Design review of a minibinder against an Actinomycetes DinB family protein

The target was a DinB family protein from Actinomycetes.

Target sequence: MNSGEHQIDDPTADRWTESTIYPDMWVDPDDDPREAGDRAVDERGILLDSLRHYRLTLELKCAGLDAEQLARRSVPPSTMSLLGLIRHMAEEERHLRRVMTGEDAPKLYRTEDDRDGDWNGAVADPAVVEDAWRQWRAEVALTDRYLAGVTDLGTRNTGFSDLGPQPGGDEQLRDVLVAQIAEYARHCGHADLLRERVDGRVGQ

Starting binder sequence: SNFFSGSGLSEEELEAILDALLEAMAAFQEYRRKNGGGENAEIYDEIEMIFIDLLADALAELEAEDRANQ

Backbone model:
């Protein structure tokens, strides 16, 4: 039997096909961008390495798909799609900086008129896909610039959090980083199931 | 100040420049990954920050144009 052929719609089918390079893994370790050169051993470096790991995981889970596949709401009744996740995480990157710095940056996709605009606008259009990747990559880079300038994990937020009625003081940078890592990790789990329903591919 | 302010570049041109900057930064990050950290890490950090400064300016200029068009 040649690689790539299997019973995708059979829930009892073997999940580990020839398209799965290694048990449990999405890519060959030698080609895995998540394999950082030097491992950090301090708290800040460990948190930043973890954030980078999950950012790359989301990117890998969305790779190699066309606009229809990316926009597909493949796990009903959820309105989530892989494209929606890219848009959502671009918003979450900007949100991190708004919380920490109080910068007056508008929301990207979630507006007062459409609080689910990140999901609702994730339509099967190549221009929407290009915009989502452009925006997410730019937001990631801007968050990394902010983080490069802040070495003290005890730095307090100066903007409004979603939970507080007042700006500032309720969170430290370490709290916000842990929350962002958790947000990515949870959504990578959603991406796992969404992707499996699109093309049957599995792995971490 | 913003590197692109007063440049006369259109929204479409700024988008293309932002795409090019993101692609160039990704290629440099891949070069760093393959070559490891080593004794050049400080210089590589500075190069990467130059890419980030330019892309931040391009994004800010795009957002200013979007606000002006609302």
């Amino acid at each position: 039997m040649n690689s790539g052929e299997h019973q995708i719609d059979d829930p009892t089918a073997d999940r580990w096909t020839e398209s799965t390079i290694y048990p449990d893994m999405w890519v060959d370790p030698d080609d895995d961008p998540r394999e950082a050169g030097d491992r950090a051993v301090d708290e800040r470096g460990i948190l930043l390495d973890s954030l980078r790991h999950y950012r790359l995981t989301l990117e890998l889970k969305c790779a190699g798909l066309d606009a229809e596949q990316l926009a597909r709401r493949s796990v009903p009744p959820s309105t989530m799609s892989l494209l929606g996740l890219i848009r959502h995480m671009a918003e979450e990157e900007r949100h991190l900086r708004r919380v920490m710095t109080g910068e007056d940056a508008p929301k990207l996709y979630r507006t007062e008129d459409d609080r689910d605009g990140d999901w609702n606008g994730a339509v099967a259009d190549p221009a929407v896909v290009e915009d989502a990747w452009r925006q997410w990559r730019a937001e990631v880079a801007l968050t990394d610039r902010y983080l490069a300038g802040v070495t003290d994990l005890g730095t307090r937020n100066t903007g409004f959090s979603d939970l507080g009625p007042q700006p500032g003081g309720d969170e430290q940078l370490r709290d916000v980083l842990v929350a962002q890592i958790a947000e990515y990790a949870r959504h990578c789990g959603h991406a796992d199931l969404l992707r499996e329903r699109v093309d049957g591919r599995v792995g971490q | 100040s913003n590197f692109f302010s007063g440049s006369g570049l259109s929204e479409e041109e700024l988008e293309a420049i932002l795409d090019a900057l993101l692609e160039a930064m990704a290629a440099f990050q891949e070069y760093r990954r393959k070559n490891g950290g080593g004794e050049n890490a400080e210089i590589y950090d500075e190069i990467e920050m130059i890419f980030i400064d330019l892309l931040a300016d391009a994004l800010a200029e795009l957002e200013a144009e979007d606000r002006a068009n609302q």

All structures and binding outcomes here are predictions, with no measurements behind them.

The first step changed L to S at position 59 and A to E at position 60, and predicted binding improved greatly. On the binder's second helix, L59 had grazed target R94, Q135, A138, E139 and L142, while the smaller S59 brushed only A138 and L142. A60 had made no steady contact, but E60 lay against target L142 and formed a salt bridge with R145. Elsewhere, binder R33 reached target D30 and P33, and binder M49 met target A148. Binder D53 lost its bridge to target R145, and packing around target R134 loosened. The new charge pair plausibly helped, though neither change was tested alone. This variant became the template.

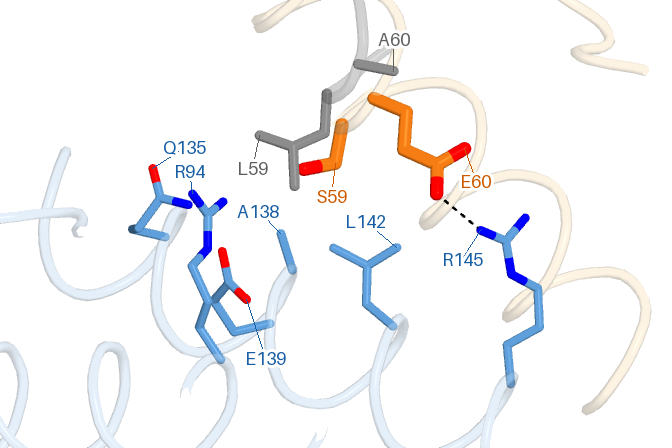
L to S at position 59 and A to E at position 60, with old side chains gray, new ones orange and target residues, including L142 and R145, blue. Each close-up shows one of several predicted models, with close polar atoms joined by dashes; only those that persist from model to model count as bonds in the text.

With D to Y at position 19 and I to V at position 52, the binder was predicted to perform far worse than the template. D19, on the first helix, had bridged to target R134, and I52, on the second, had rested against target A141, D144 and R145. The variant could not be placed reliably on the target, and the loss could not be assigned to either change. Both were dropped.

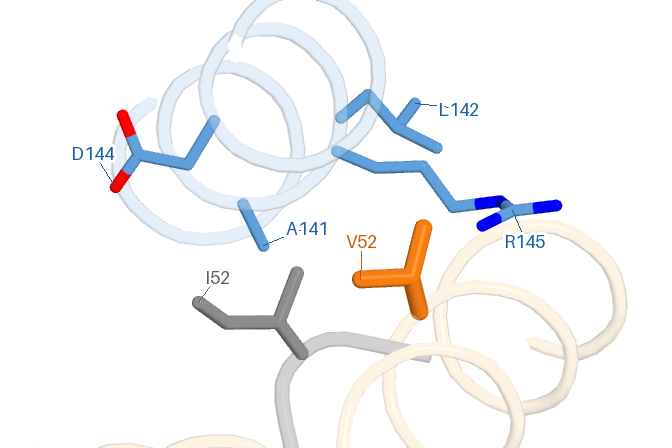
I to V at position 52, with target A141, L142, D144 and R145.

For I to G at position 52 with R to V at position 67, expected binding was far weaker than the template's. Again no dependable bound arrangement emerged. Binder R67 had only skimmed target P106, so removing the well-seated I52 side chain, with a glycine that also tends to destabilize helices, seemed the likelier cause. The template stood.

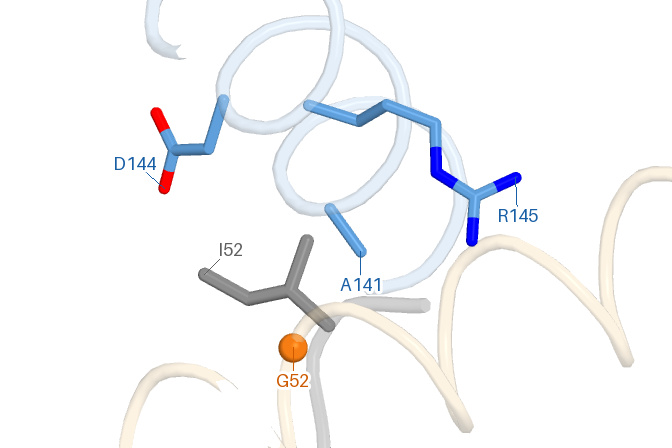
I to G at position 52, with target A141, D144 and R145.

Changing D to E at position 57 was a setback for modelled binding. Binder D57 had formed a salt bridge with target R145, which E57 hardly contacted. Since the charge was unchanged, the extra methylene probably put the carboxylate out of position. D57 stayed.

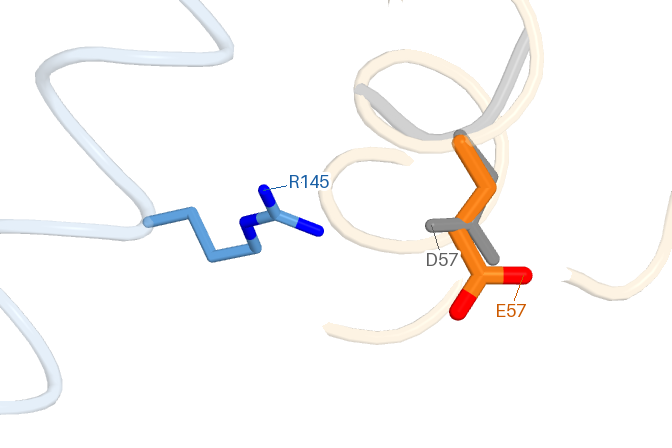
D to E at position 57, with target R145.

After R to F at position 67, the predicted grip was looser than before. The light contact with target P106 disappeared, and F67 found no steady partner. So faint a contact explained little, although a charged residue may suit this helix end better than an aromatic one. R67 was retained.

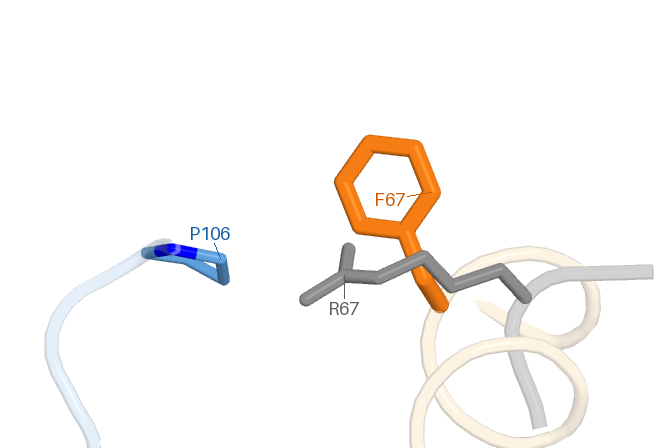
R to F at position 67, with target P106.

The next step paired F to L at position 51 with E to D at position 63, and the computed interface was worse than the template's. Neither residue at 51 engaged the target steadily. Like E63, binder D63 bridged to target R94 near the like-charged E139, and binder L22 gained contact with target R134. These contacts did not explain the decline, and neither change was kept.

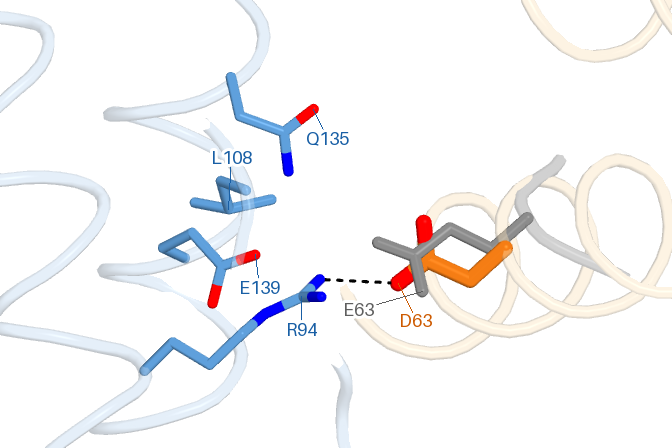
E to D at position 63, with target R94, L108, Q135 and E139.

Predicted binding after D to R at position 66 improved. Near the end of the binder's second helix, D66 had lacked a steady partner. The longer, positive R66 formed a salt bridge with target D131, which apparently outweighed its closeness to the target's positive R134. The change joined the template.

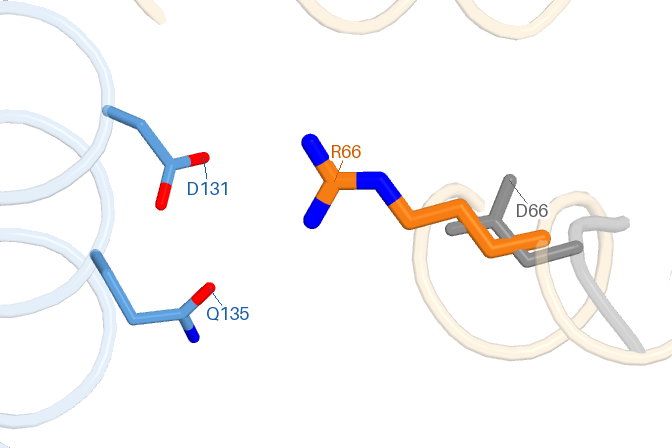
D to R at position 66, with target D131 and Q135.

The variant with L to M at position 22 performed better than the template in the predictions. On the binder's first helix, L22 had leaned on target R134 and R137. M22 kept both and added A138, suggesting that a flexible, unbranched hydrophobic chain fitted this patch more fully. It was carried forward.

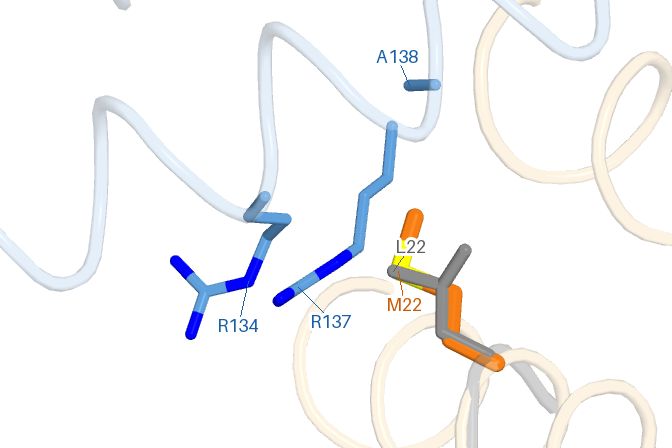
L to M at position 22, with target R134, R137 and A138.

For D to Q at position 19, binding was expected to be much weaker than the template's. Binder D19 had bridged to target R134 while lying near the target's acidic E130. Neutral Q19 held no steady contact, and a new one between binder M49 and target R145 evidently did not compensate. Losing touch with R134 altogether may have contributed. D19 remained.

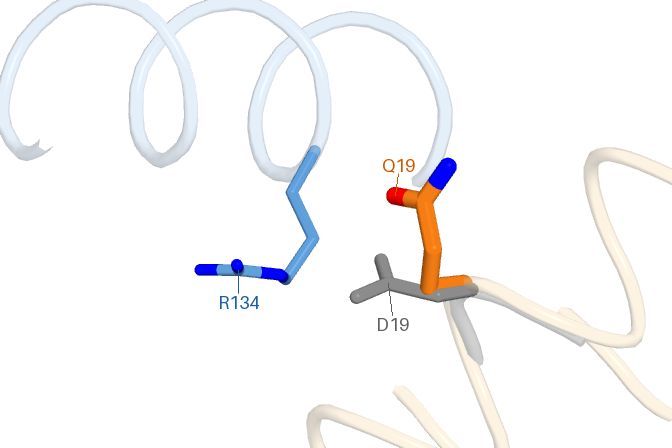
D to Q at position 19, with target R134.

Introducing S to Y at position 59 set predicted binding back. Where serine had made only glancing contacts, tyrosine hydrogen-bonded to target R94, Q135 and E139 and pressed against Q135, A138, E139 and L142. However, binder R66 lost its bridge to target D131. The bulky ring may have gained local contacts at the expense of the surrounding fit, and it was not adopted.

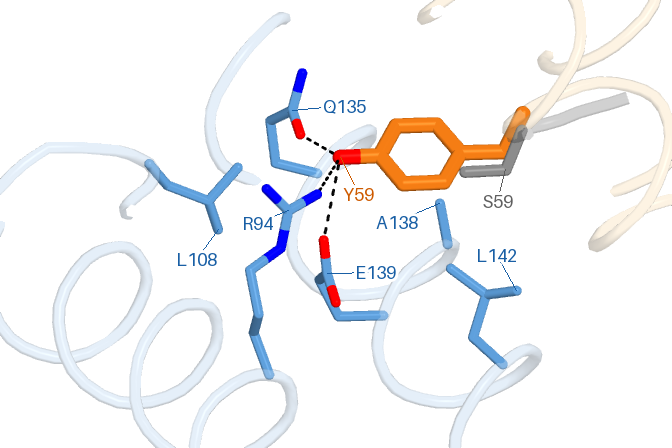
S to Y at position 59, with target R94, Q135, A138, E139 and L142.

With E to A at position 46 and L to I at position 55, the modelled grip was tighter than before. Position 46 had no steady target contact in either form, and I55 sat against target A141 as L55 had. The contacts offered no explanation, and neither change could be credited alone. Both entered the template.

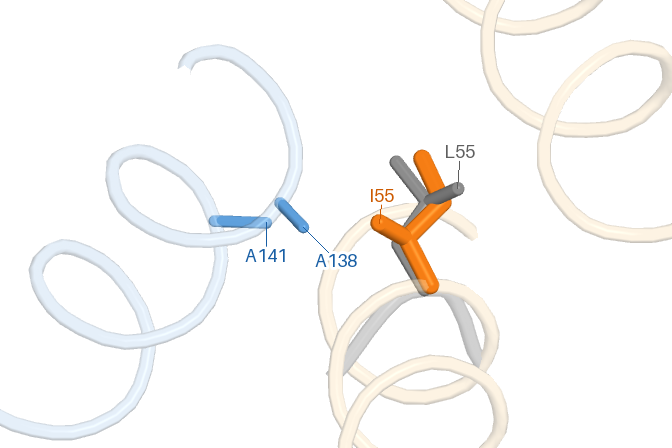
L to I at position 55, with target A138 and A141.

Combining S to M at position 59 with E to Q at position 60 gave a poorer computed interface than the template's. M59 settled more firmly against target A138 and L142. Q60 still lay on L142, but its link to target R145 was now a hydrogen bond instead of a salt bridge. Either the lost charge or the added bulk could have been responsible, and both changes were discarded.

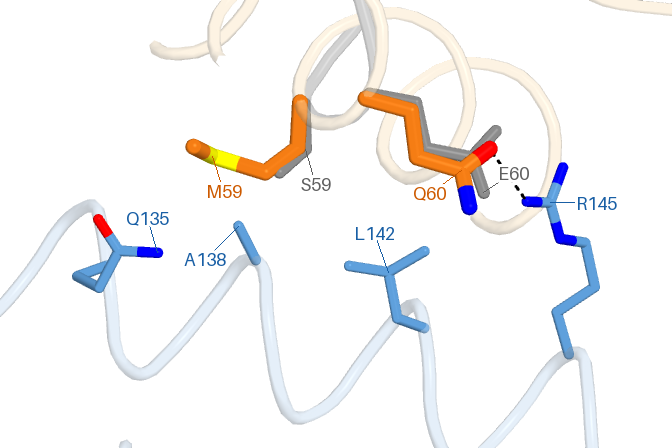
S to M at position 59 and E to Q at position 60, with target A138, L142 and R145.

After M to D at position 22 and D to W at position 53, predicted binding deteriorated sharply. The binder sat differently on the target: M22 had covered target R134, R137 and A138, whereas D22 bridged to R145. Binder D53 had grazed that arginine, and W53 had no steady partner. A charge in place of a hydrophobic contact may have driven the shift, though the tryptophan could not be excluded. The template was unchanged.

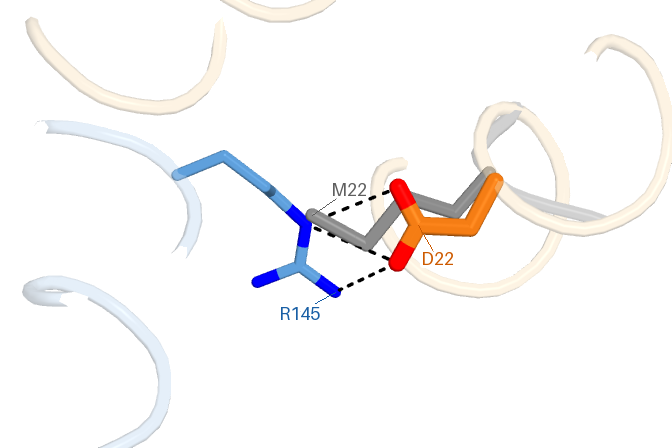
M to D at position 22, with target R145 and the old binder laid onto the new pose.

With D to S at position 19, the binder was predicted to perform about on par with the template. S19 gave up the salt bridge and kept only a light touch on target R134. The bridge therefore appeared dispensable, and its loss alone could not account for the glutamine result. A short side chain may have mattered more than charge. The template kept D19.

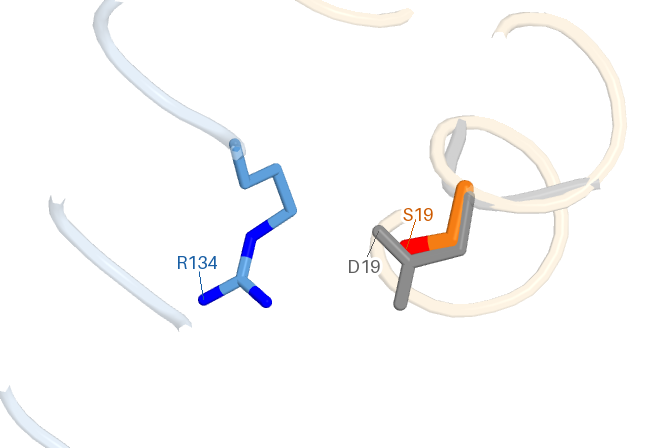
D to S at position 19, with target R134.

For M to D at position 49 with E to D at position 63, expected binding was weaker than the template's. D49 lost methionine's hydrophobic contact with target A148, while D63 preserved the bridge to target R94. The lost contact was a plausible cause, but D63 had also appeared in an earlier weaker variant. Neither change was kept.

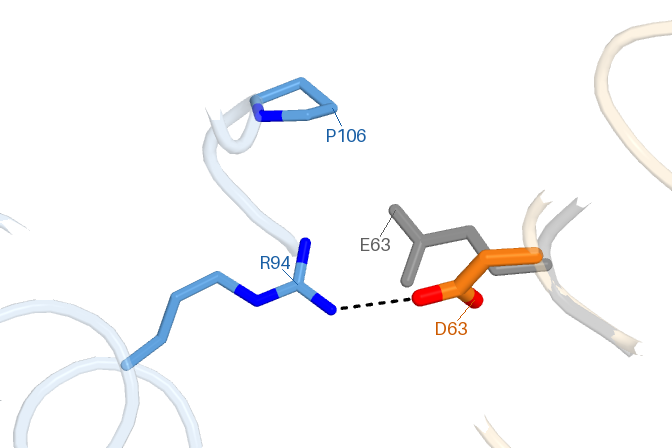
E to D at position 63, with target R94 and P106.

The best design overall carried M22, A46, I55, S59, E60 and R66. Its interface was confidently modelled, and its predicted binding was far better than the starting binder's.

Final binder sequence: SNFFSGSGLSEEELEAILDALMEAMAAFQEYRRKNGGGENAEIYDAIEMIFIDLIADASEELEAERRANQ

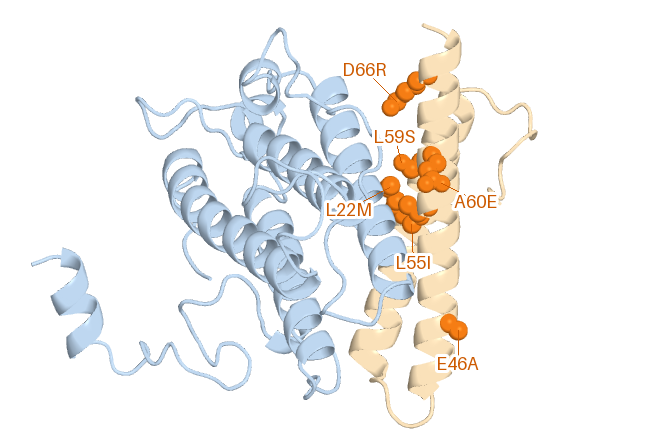
The whole final complex, with the target pale blue, the binder pale orange and side chains that differ from the start as orange spheres.

Overall, the predictions favored hydrophobic contact along the target helix from R134 to A148, flanked by acids facing the target's arginines. Binder M22, M49, I52 and I55 supplied much of that contact, supported by the untested E15, L18 and A56, while binder R33 held the target's D30 to P33 stretch. The preferred acids were D57 and E60 opposite target R145, and E63 opposite target R94. Arginine was favored over aspartate at binder position 66, although its bridge to target D131 was not evident in the final model.

Short side chains were favored at binder positions 19 (aspartate or serine) and 59 (serine). The predictions argued against Q19, E57, Y59 and F67 in the binder and, less certainly because those changes came in pairs, against shrinking I52 or E63, neutralizing E60, or placing acids at 22 and 49.